The binder covers a patch of strands and loops on a VCBS repeat-containing protein from Ferrimonas. The strands present phenylalanine and tyrosine rings, and around them lie a glutamate-bearing loop, a glycine-rich loop and a loop that exposes a methionine.

Target sequence: MRCLVGVLLLGLWGCQSSSEQDCQPTPSSLHQIEGEQVQVPSKGYVQVLAARGDLNGDGNADLVDIVRFDGGGSGSFYYLSANLAQGCDWQPQESVFLGDRIGLDGLSVIAAEVRVSMRVRGDAEPMATPAHIAVERRFRLTELGLAAVD

Starting minibinder, 92 residues: SEEELEELLNSLVEDIAKEVYEYLKDKGKNDRYLLKRLKVIVRYVFERRRKKLRRAFNSPEFLEYVFEYLLDYAEDDPDLKEAVEYAKRRMQ

Here is the predicted structure of the unmutated complex.
């Protein structure tokens, strides 16, 4: 056992890194959508964008993603979802509805702010019109989940 | 007032979503999340048209505008359009 200098150095390798990072959460498949827990992917639900960032200032990279629901009708419903990393587990937050048949251009987390680049229609345009107006939605975590700040 | 408008719109979300839900359920178009999704849809339509609904708030045609916007939303969805037409007849 080479623990003279190695007690500090081997301790750094084996003891420090093990105890500080023993558990990382697996990729989250569980989401809170419209008040119900939903597996993603599952029938009709698919993740379409994802980003990582610290939403609550605890130093852990949280998961933010956008989930699409296609229920077989003409609608494609998009939800912004968040999961907070806590030890080995995720804490799903209530999702935010982004819209029906929107376009998605990007998702990022910058300084605890969630930014969604998306395309929408004008207020009077029929739903058959492809989404074409670029907008950015911005969100921050609150006690009640993600809330718009824009 | 804006508070009065919000209270009315919240009430309409609940009432319209319920009527649309019952119609679709009776036609066998139900799923576990349908009612909650319909509430989200109705609220989404109201938010897209918020300025027009605010201007019409005290108009006797207010409910006609509400259903006009919902039918516009549903134009490409025959099942939803039929359900919204049913809700319109029941709530007039």
């Amino acid at each position: 056992m080479r623990c003279l200098v190695g007690v500090l150095l081997l301790g750094l390798w084996g003891c420090q890194s093990s105890s500080e990072q023993d558990c990382q959460p697996t990729p989250s498949s569980l989401h809170q959508i419209e008040g119900e827990q939903v597996q993603v992917p599952s029938k009709g639900y698919v993740q379409v964008l994802a980003a990582r960032g610290d939403l609550n200032g605890d130093g852990n990279a949280d998961l933010v993603d956008i989930v699409r629901f296609d229920g077989g009708g003409s609608g494609s419903f998009y939800y912004l979802s968040a999961n907070l990393a806590q030890g080995c587990d995720w804490q799903p937050q209530e999702s935010v509805f982004l819209g029906d048949r929107i376009g998605l251009d990007g998702l990022s987390v910058i300084a605890a702010e969630v930014r969604v680049s998306m395309r929408v229609r004008g207020d009077a345009e029929p739903m058959a019109t492809p989404a074409h107006i670029a907008v950015e939605r911005r969100f921050r975590l609150t006690e009640l989940g993600l809330a718009a700040v824009d | 007032s804006e508070e009065e408008l919000e209270e009315l719109l919240n009430s309409l979300v609940e009432d319209i979503a319920k009527e649309v839900y019952e119609y679709l359920k009776d036609k066998g178009k139900n799923d576990r999340y349908l009612l909650k999704r319909l509430k989200v849809i109705v609220r989404y339509v109201f938010e897209r048209r918020r300025k027009k609904l605010r201007r019409a708030f005290n108009s006797p045609e207010f409910l006609e505008y509400v259903f006009e916007y919902l039918l516009d939303y549903a134009e490409d969805d025959p099942d939803l359009k039929e359900a919204v037409e049913y809700a319109k007849r029941r709530m007039q």

At the start, the binder's second helix lays Arg37, Val40, Ile41 and Tyr44 across target Phe69, Phe77 and Phe97. Binder Lys36 forms a salt bridge with target Glu36, and binder Tyr73, on helix 3, hydrogen-bonds to target Asp100. All structures and binding effects here come from calculation rather than experiment. Each variant is compared with its parent, the best design up to that point.

## Variant 1: R49N

R49N is predicted to destabilize the complex. Binder Arg49 reaches from helix 2 to hydrogen-bond with the backbone of target Asp123, whereas asparagine makes no lasting contact. The shorter side chain probably cannot span the gap, and Arg49 stays.

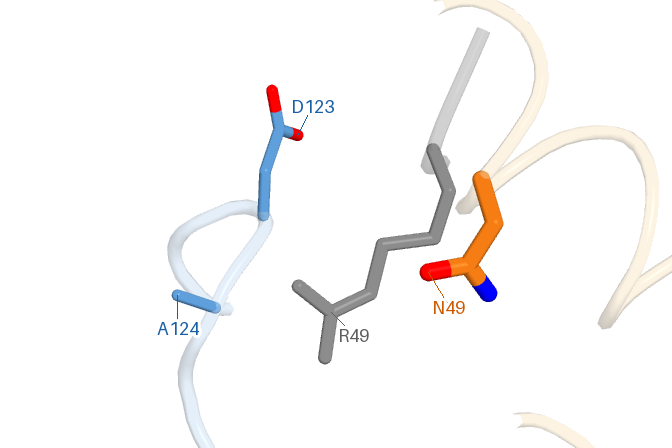
R49N near target Asp123 and Ala124, with the old side chain in gray, the new one in orange and target residues in blue. These views use one predicted model apiece and draw its polar contacts as dashes; the text goes by what most predictions agree on, which may be fewer bonds.

## Variant 2: R37D

With R37D, predicted affinity increases. Binder Arg37, on helix 2, rests against target Phe69 and Phe77 and makes a backbone hydrogen bond to target Glu34. Aspartate gives up that bond but keeps the ring contacts, and binder Arg32 and Tyr33 now settle against target Gly72 and Gly73. Binder Lys36 trades its contacts with target Glu34 and Glu36 for a hydrogen bond to target Tyr45.

A shorter side chain may let the binder sit closer to the glycine-rich loop. This variant becomes the parent.

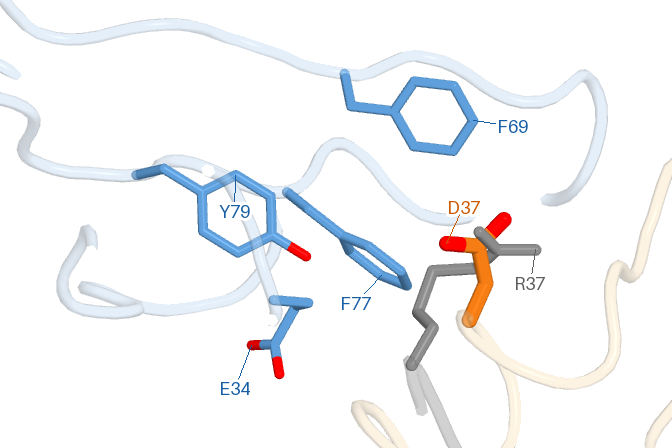
R37D with target Glu34, Phe69, Phe77 and Tyr79.

## Variant 3: K36R

The model finds the K36R variant less likely to bind. On helix 2, arginine keeps the hydrogen bond to target Tyr45, adds packing against target Glu34 and Glu36, and forms a salt bridge with the latter. Farther along the helix, binder Arg49 loses its bond to the backbone of target Asp123. That loss may outweigh the local gains, though the contacts give no clear explanation. Lys36 is retained.

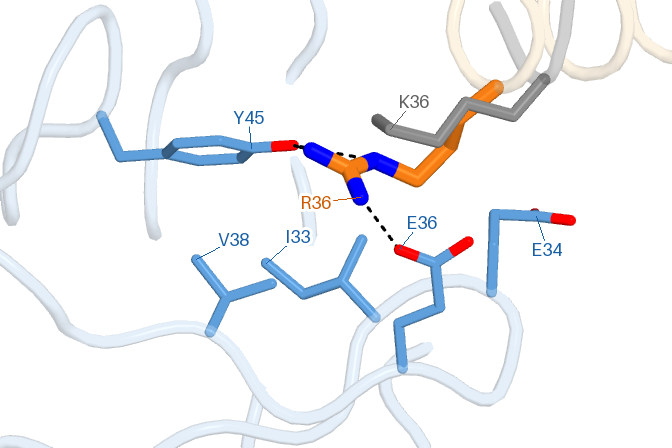
K36R among target Ile33, Glu34, Glu36, Val38 and Tyr45.

## Variant 4: D37R/Y44F

Predicted affinity decreases sharply with D37R/Y44F. The restored Arg37 still touches target Phe69 and Phe77, but binder Arg32 and Tyr33 leave target Gly72 and Gly73, and binder Asp77 loses its hydrogen bond to target Ser74. On helix 2, Phe44 keeps tyrosine's contacts with target Phe97, Gly99 and Asp100 and adds Met127, while binder Lys36 regains its salt bridge.

Withdrawal from the glycine-rich loop is a plausible cause, but the effect of Y44F cannot be separated out. Neither mutation is kept.

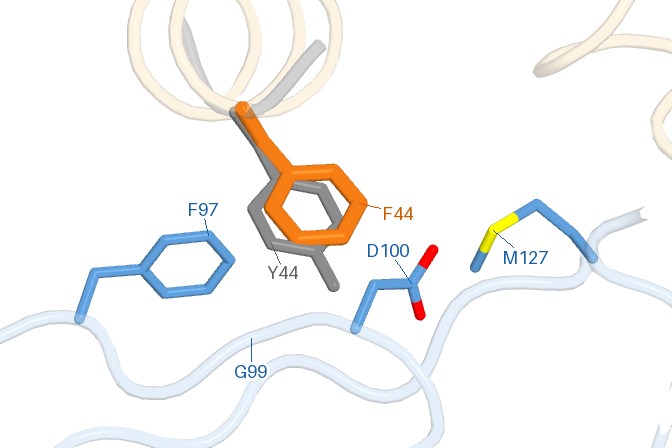
Y44F with target Phe97, Gly99, Asp100 and Met127.

## Variant 5: D37R/P78E

D37R/P78E is predicted to destabilize the complex greatly. Binder position 78, on helix 4, has no persistent target contact as either proline or glutamate. Arg37 stays against target Phe69 and Phe77, yet the binder shifts and again loses its packing on target Gly72 and Gly73. Replacing a proline could also alter the local backbone, so either mutation may contribute. The parent is unchanged.

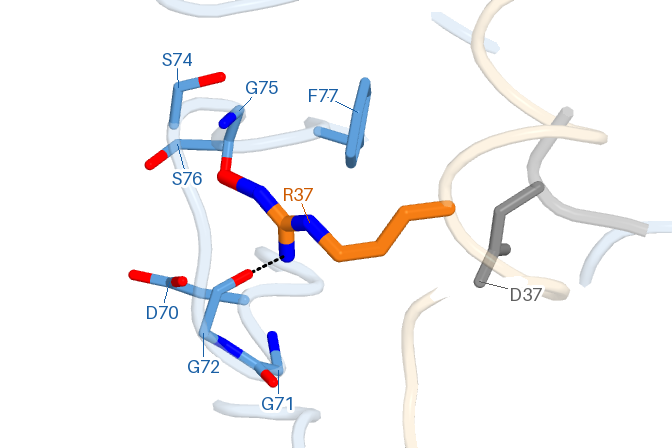
D37R beside target Phe77 and the loop containing Gly71, Gly72 and Ser74.

## Variant 6: D37R/A56R

By the model, D37R/A56R is much less likely to bind, and it is set aside. Neither alanine nor arginine at binder position 56, on helix 2, holds a target contact. Arg37 keeps the ring contacts, and binder Lys36 swaps its bond to target Tyr45 for the salt bridge with target Glu36.

Packing on target Gly72 and Gly73 disappears, as in each variant that restores Arg37. This suggests that arginine interferes with seating against the loop, although the accompanying mutations may add to the penalty.

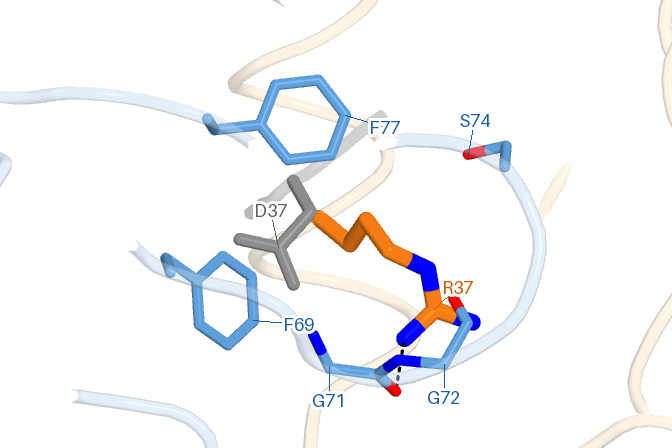
D37R with target Phe69, Gly71, Gly72, Ser74 and Phe77.

## Variant 7: D77E

D77E brings a large decrease in predicted affinity. In the parent, this binder loop aspartate lies against target Ser74 and hydrogen-bonds to it. With glutamate, the model cannot place the binder reliably, so there are no new contacts to interpret. The charge is the same and the side chain only one methylene longer, which points to a tight geometric requirement. Asp77 remains.

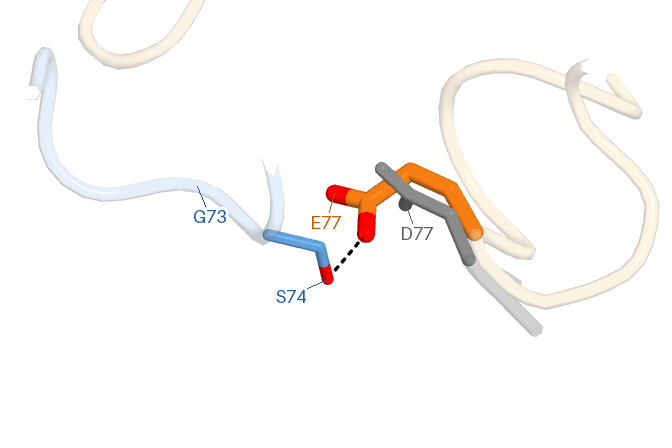
D77E next to target Gly73 and Ser74.

## Variant 8: Y44W

Y44W is predicted to stabilize the complex greatly. Tryptophan preserves the packing of helix 2 against target Phe97, Gly99 and Asp100 and extends it to Met127. Its broad indole ring probably covers this largely nonpolar patch more fully. Phenylalanine also reaches target Met127 in variant 4, but D37R clouds that comparison.

Elsewhere, binder Asp31 gains a salt bridge with target Lys43, and binder Tyr33 bonds to the backbone of target Ser74. The predicted gain survives some apparent costs: binder Glu14 approaches the like-charged target Glu34, and binder Lys36, Val40 and Arg48 lose contacts with target Tyr45, Phe77 and Gly122, respectively. The new parent carries R37D/Y44W.

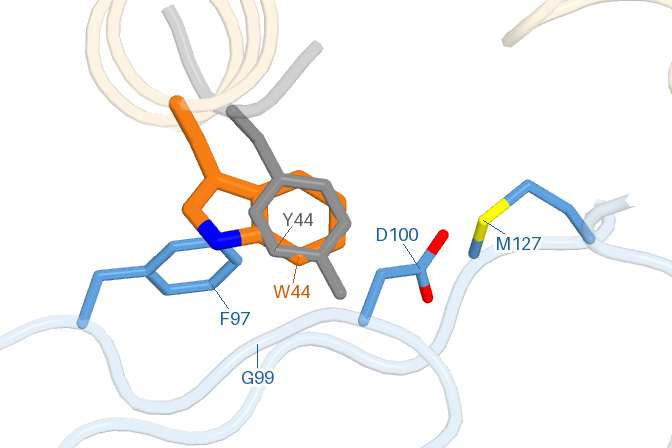
Y44W with target Phe97, Gly99, Asp100 and Met127.

## Variant 9: K36R/Y73Q

K36R/Y73Q makes binding far less likely in the model. In the parent, binder Lys36 lies along target Ile33, Glu34, Glu36 and Val38 and pairs with the charge of Glu36. Binder Tyr73 hydrogen-bonds to target Asp100 and rests against both it and Met127.

The variant has no dependable bound arrangement. Glutamine can hydrogen-bond but lacks tyrosine's flat packing surface, which may matter here, though the two mutations cannot be judged separately. Both are dropped.

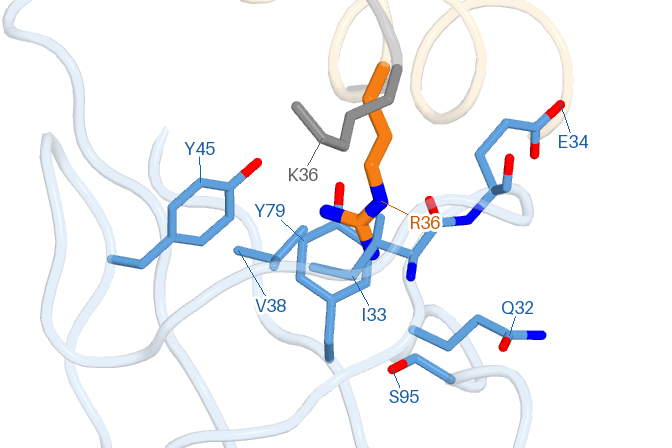
K36R, with the variant overlaid on the parent's pose, near target Ile33, Glu34, Val38 and Tyr45.

## Variant 10: K36R

With K36R alone on the Trp44 parent, predicted affinity decreases. Arginine keeps contact with target Glu34 and bonds to target Tyr45, but gives up lysine's salt bridge and wider packing. Binder Asp77 gains a hydrogen bond to target Ser74, while binder Asp76 loses its links to target Ser74 and Arg101.

Arginine now fares worse on two different parents, suggesting that the slimmer lysine fits better despite the equal charge. Lys36 stays.

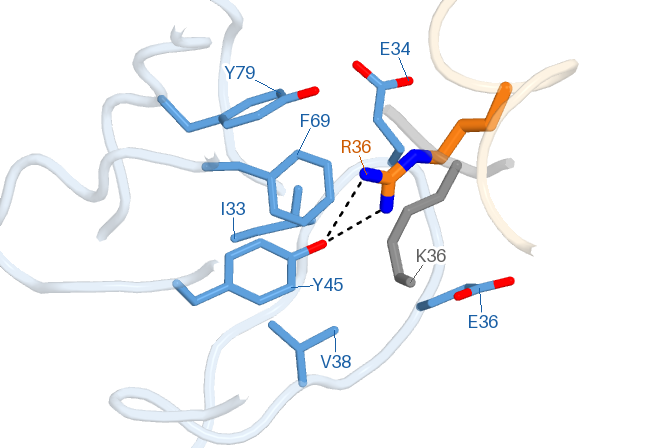
K36R with target Glu34, Glu36, Val38, Tyr45 and their neighbours.

## Variant 11: E14Q/D77I

E14Q/D77I is predicted to destabilize the complex severely. Gln14 removes the like-charge pairing between helix 1 and target Glu34 and forms no regular contact of its own. Ile77 only grazes target Ser74 and Arg101, without aspartate's hydrogen bond to the Ser74 backbone. Binder Tyr33 also loses its hold on target Gly75 and Phe77.

A branched, nonpolar side chain seems poorly suited to this exposed backbone, although E14Q may share responsibility. Neither is carried forward.

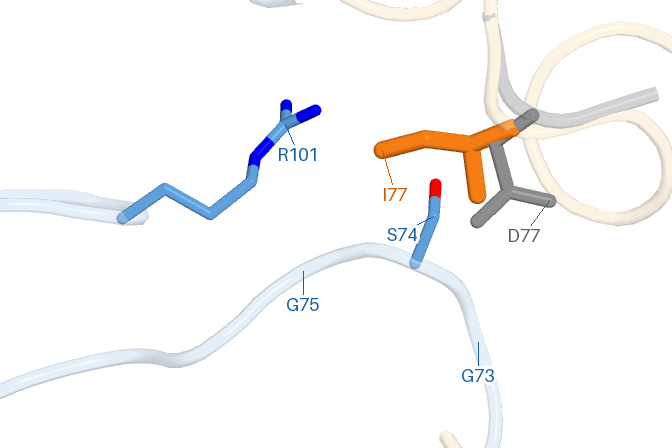
D77I near target Gly73, Ser74, Gly75 and Arg101.

## Variant 12: L34E

Predicted affinity decreases steeply for L34E. Binder Leu34, in the loop before helix 2, nestles against target Tyr45 and Phe69, and the glutamate variant has no trustworthy placement on the target. Burying a carboxylate against these rings would probably cost both hydration and hydrophobic packing. The parent keeps Leu34.

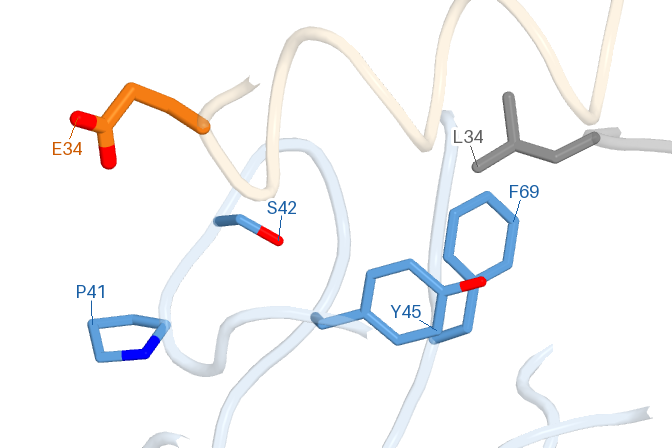
L34E, with the variant superimposed on the parent's pose, beside target Pro41, Ser42, Tyr45 and Phe69.

## Variant 13: S1G

S1G leaves the design less likely to bind, according to the model. The binder's first residue makes no sustained target contact in either form. Binder Arg32 and Lys36 gain hydrogen bonds to target Gly72 and Tyr45, and binder Glu14 is no longer close to target Glu34. Meanwhile, binder Lys36 and Lys39 lose packing on target Val38 and Glu34. These scattered changes do not readily explain the result. Ser1 is retained.

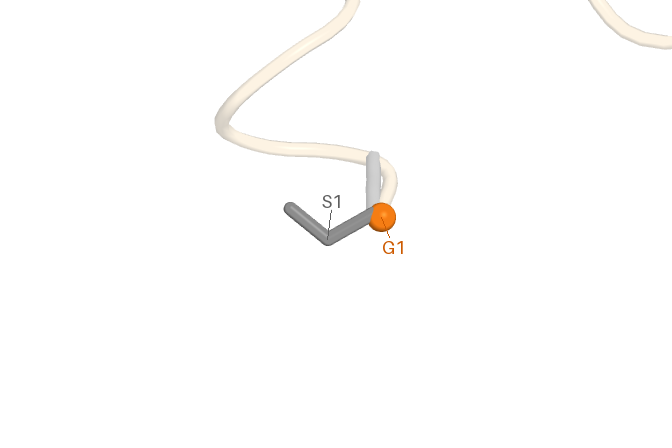
S1G, with the parent overlaid on the variant's pose and no target residue near enough to show.

## Variant 14: E14R

E14R is predicted to destabilize the complex strongly. Binder Glu14 sits near target Glu34, so reversing its charge could in principle turn repulsion into attraction. Instead, the model finds no reliable binding mode, and the cause is unclear. One possibility is an excess of positive charge, since binder Lys36 and Lys39 already touch that target glutamate. Glu14 stays.

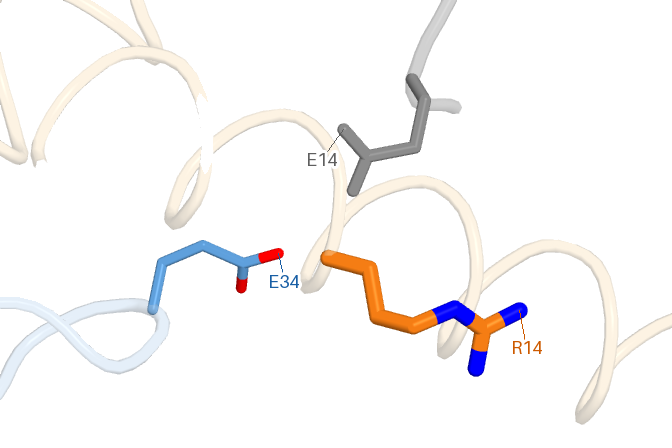
E14R near target Glu34, with the variant placed on the parent's pose.

## Variant 15: N30D/I41V

Predicted affinity increases with N30D/I41V. Binder loop position 30 has no stable target contact before or after. On helix 2, Val41 keeps isoleucine's contact with target Phe77 but no longer reaches Phe97. Binder Tyr73 stops packing against target Asp100, though their hydrogen bond remains, and binder Asp76 loses its salt bridge with target Arg101.

These losses do not account for the improvement, and neither mutation can be credited alone. Both are carried forward.

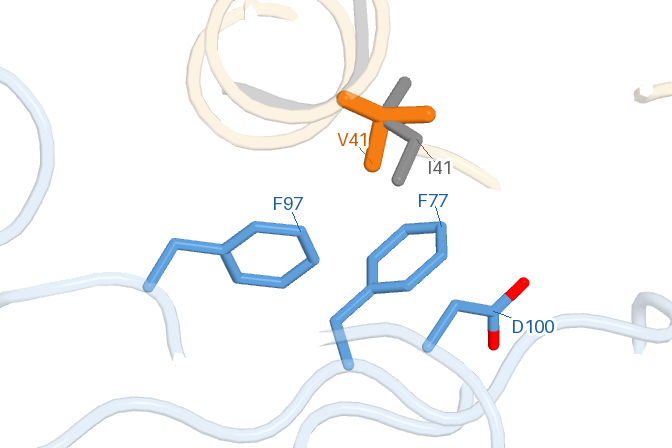
I41V with target Phe77, Phe97 and Asp100.

## The final design and what the target favors

The best design carries N30D/R37D/I41V/Y44W. Its predicted affinity is far higher than that of the starting binder, and its interface is modelled with confidence.

Final sequence: SEEELEELLNSLVEDIAKEVYEYLKDKGKDDRYLLKDLKVVVRWVFERRRKKLRRAFNSPEFLEYVFEYLLDYAEDDPDLKEAVEYAKRRMQ

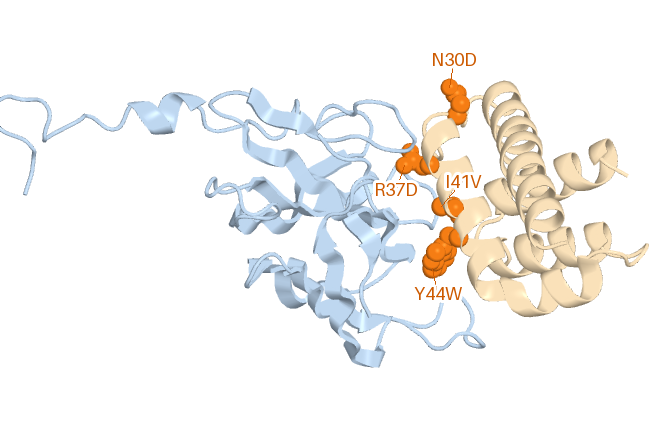
The final complex, with the target in pale blue, the binder in pale orange and the N30D/R37D/I41V/Y44W side chains as orange spheres.

The predictions favor a binder that covers the target's aromatic strands with helix 2 and the preceding loop. The clearest gain comes from a large aromatic residue, Trp44, spanning target Phe97 to Met127. Binder Leu34, Val40 and Val41 supply further nonpolar packing. At binder position 37, a short aspartate is preferred to arginine, and in the final model it hydrogen-bonds to target Tyr45 and Tyr79, which may explain why a charge is tolerated among the rings.

Around this core, the favored design meets the target's acidic Glu34 and Glu36 with binder Lys36, Lys39 and Arg43, and keeps binder Tyr73 against target Asp100 and Met127. Binder Arg32, Tyr33, Asp76 and Asp77 hold the glycine-rich loop, with position 77 appearing to need a short hydrogen-bonding side chain.

The predictions argue against arginine at binder positions 14, 36 and 37, glutamate at 34 or 77, and, on the starting design, asparagine at 49. On this surface, side-chain size and shape seem to matter at least as much as charge, and added contacts do not always raise predicted affinity.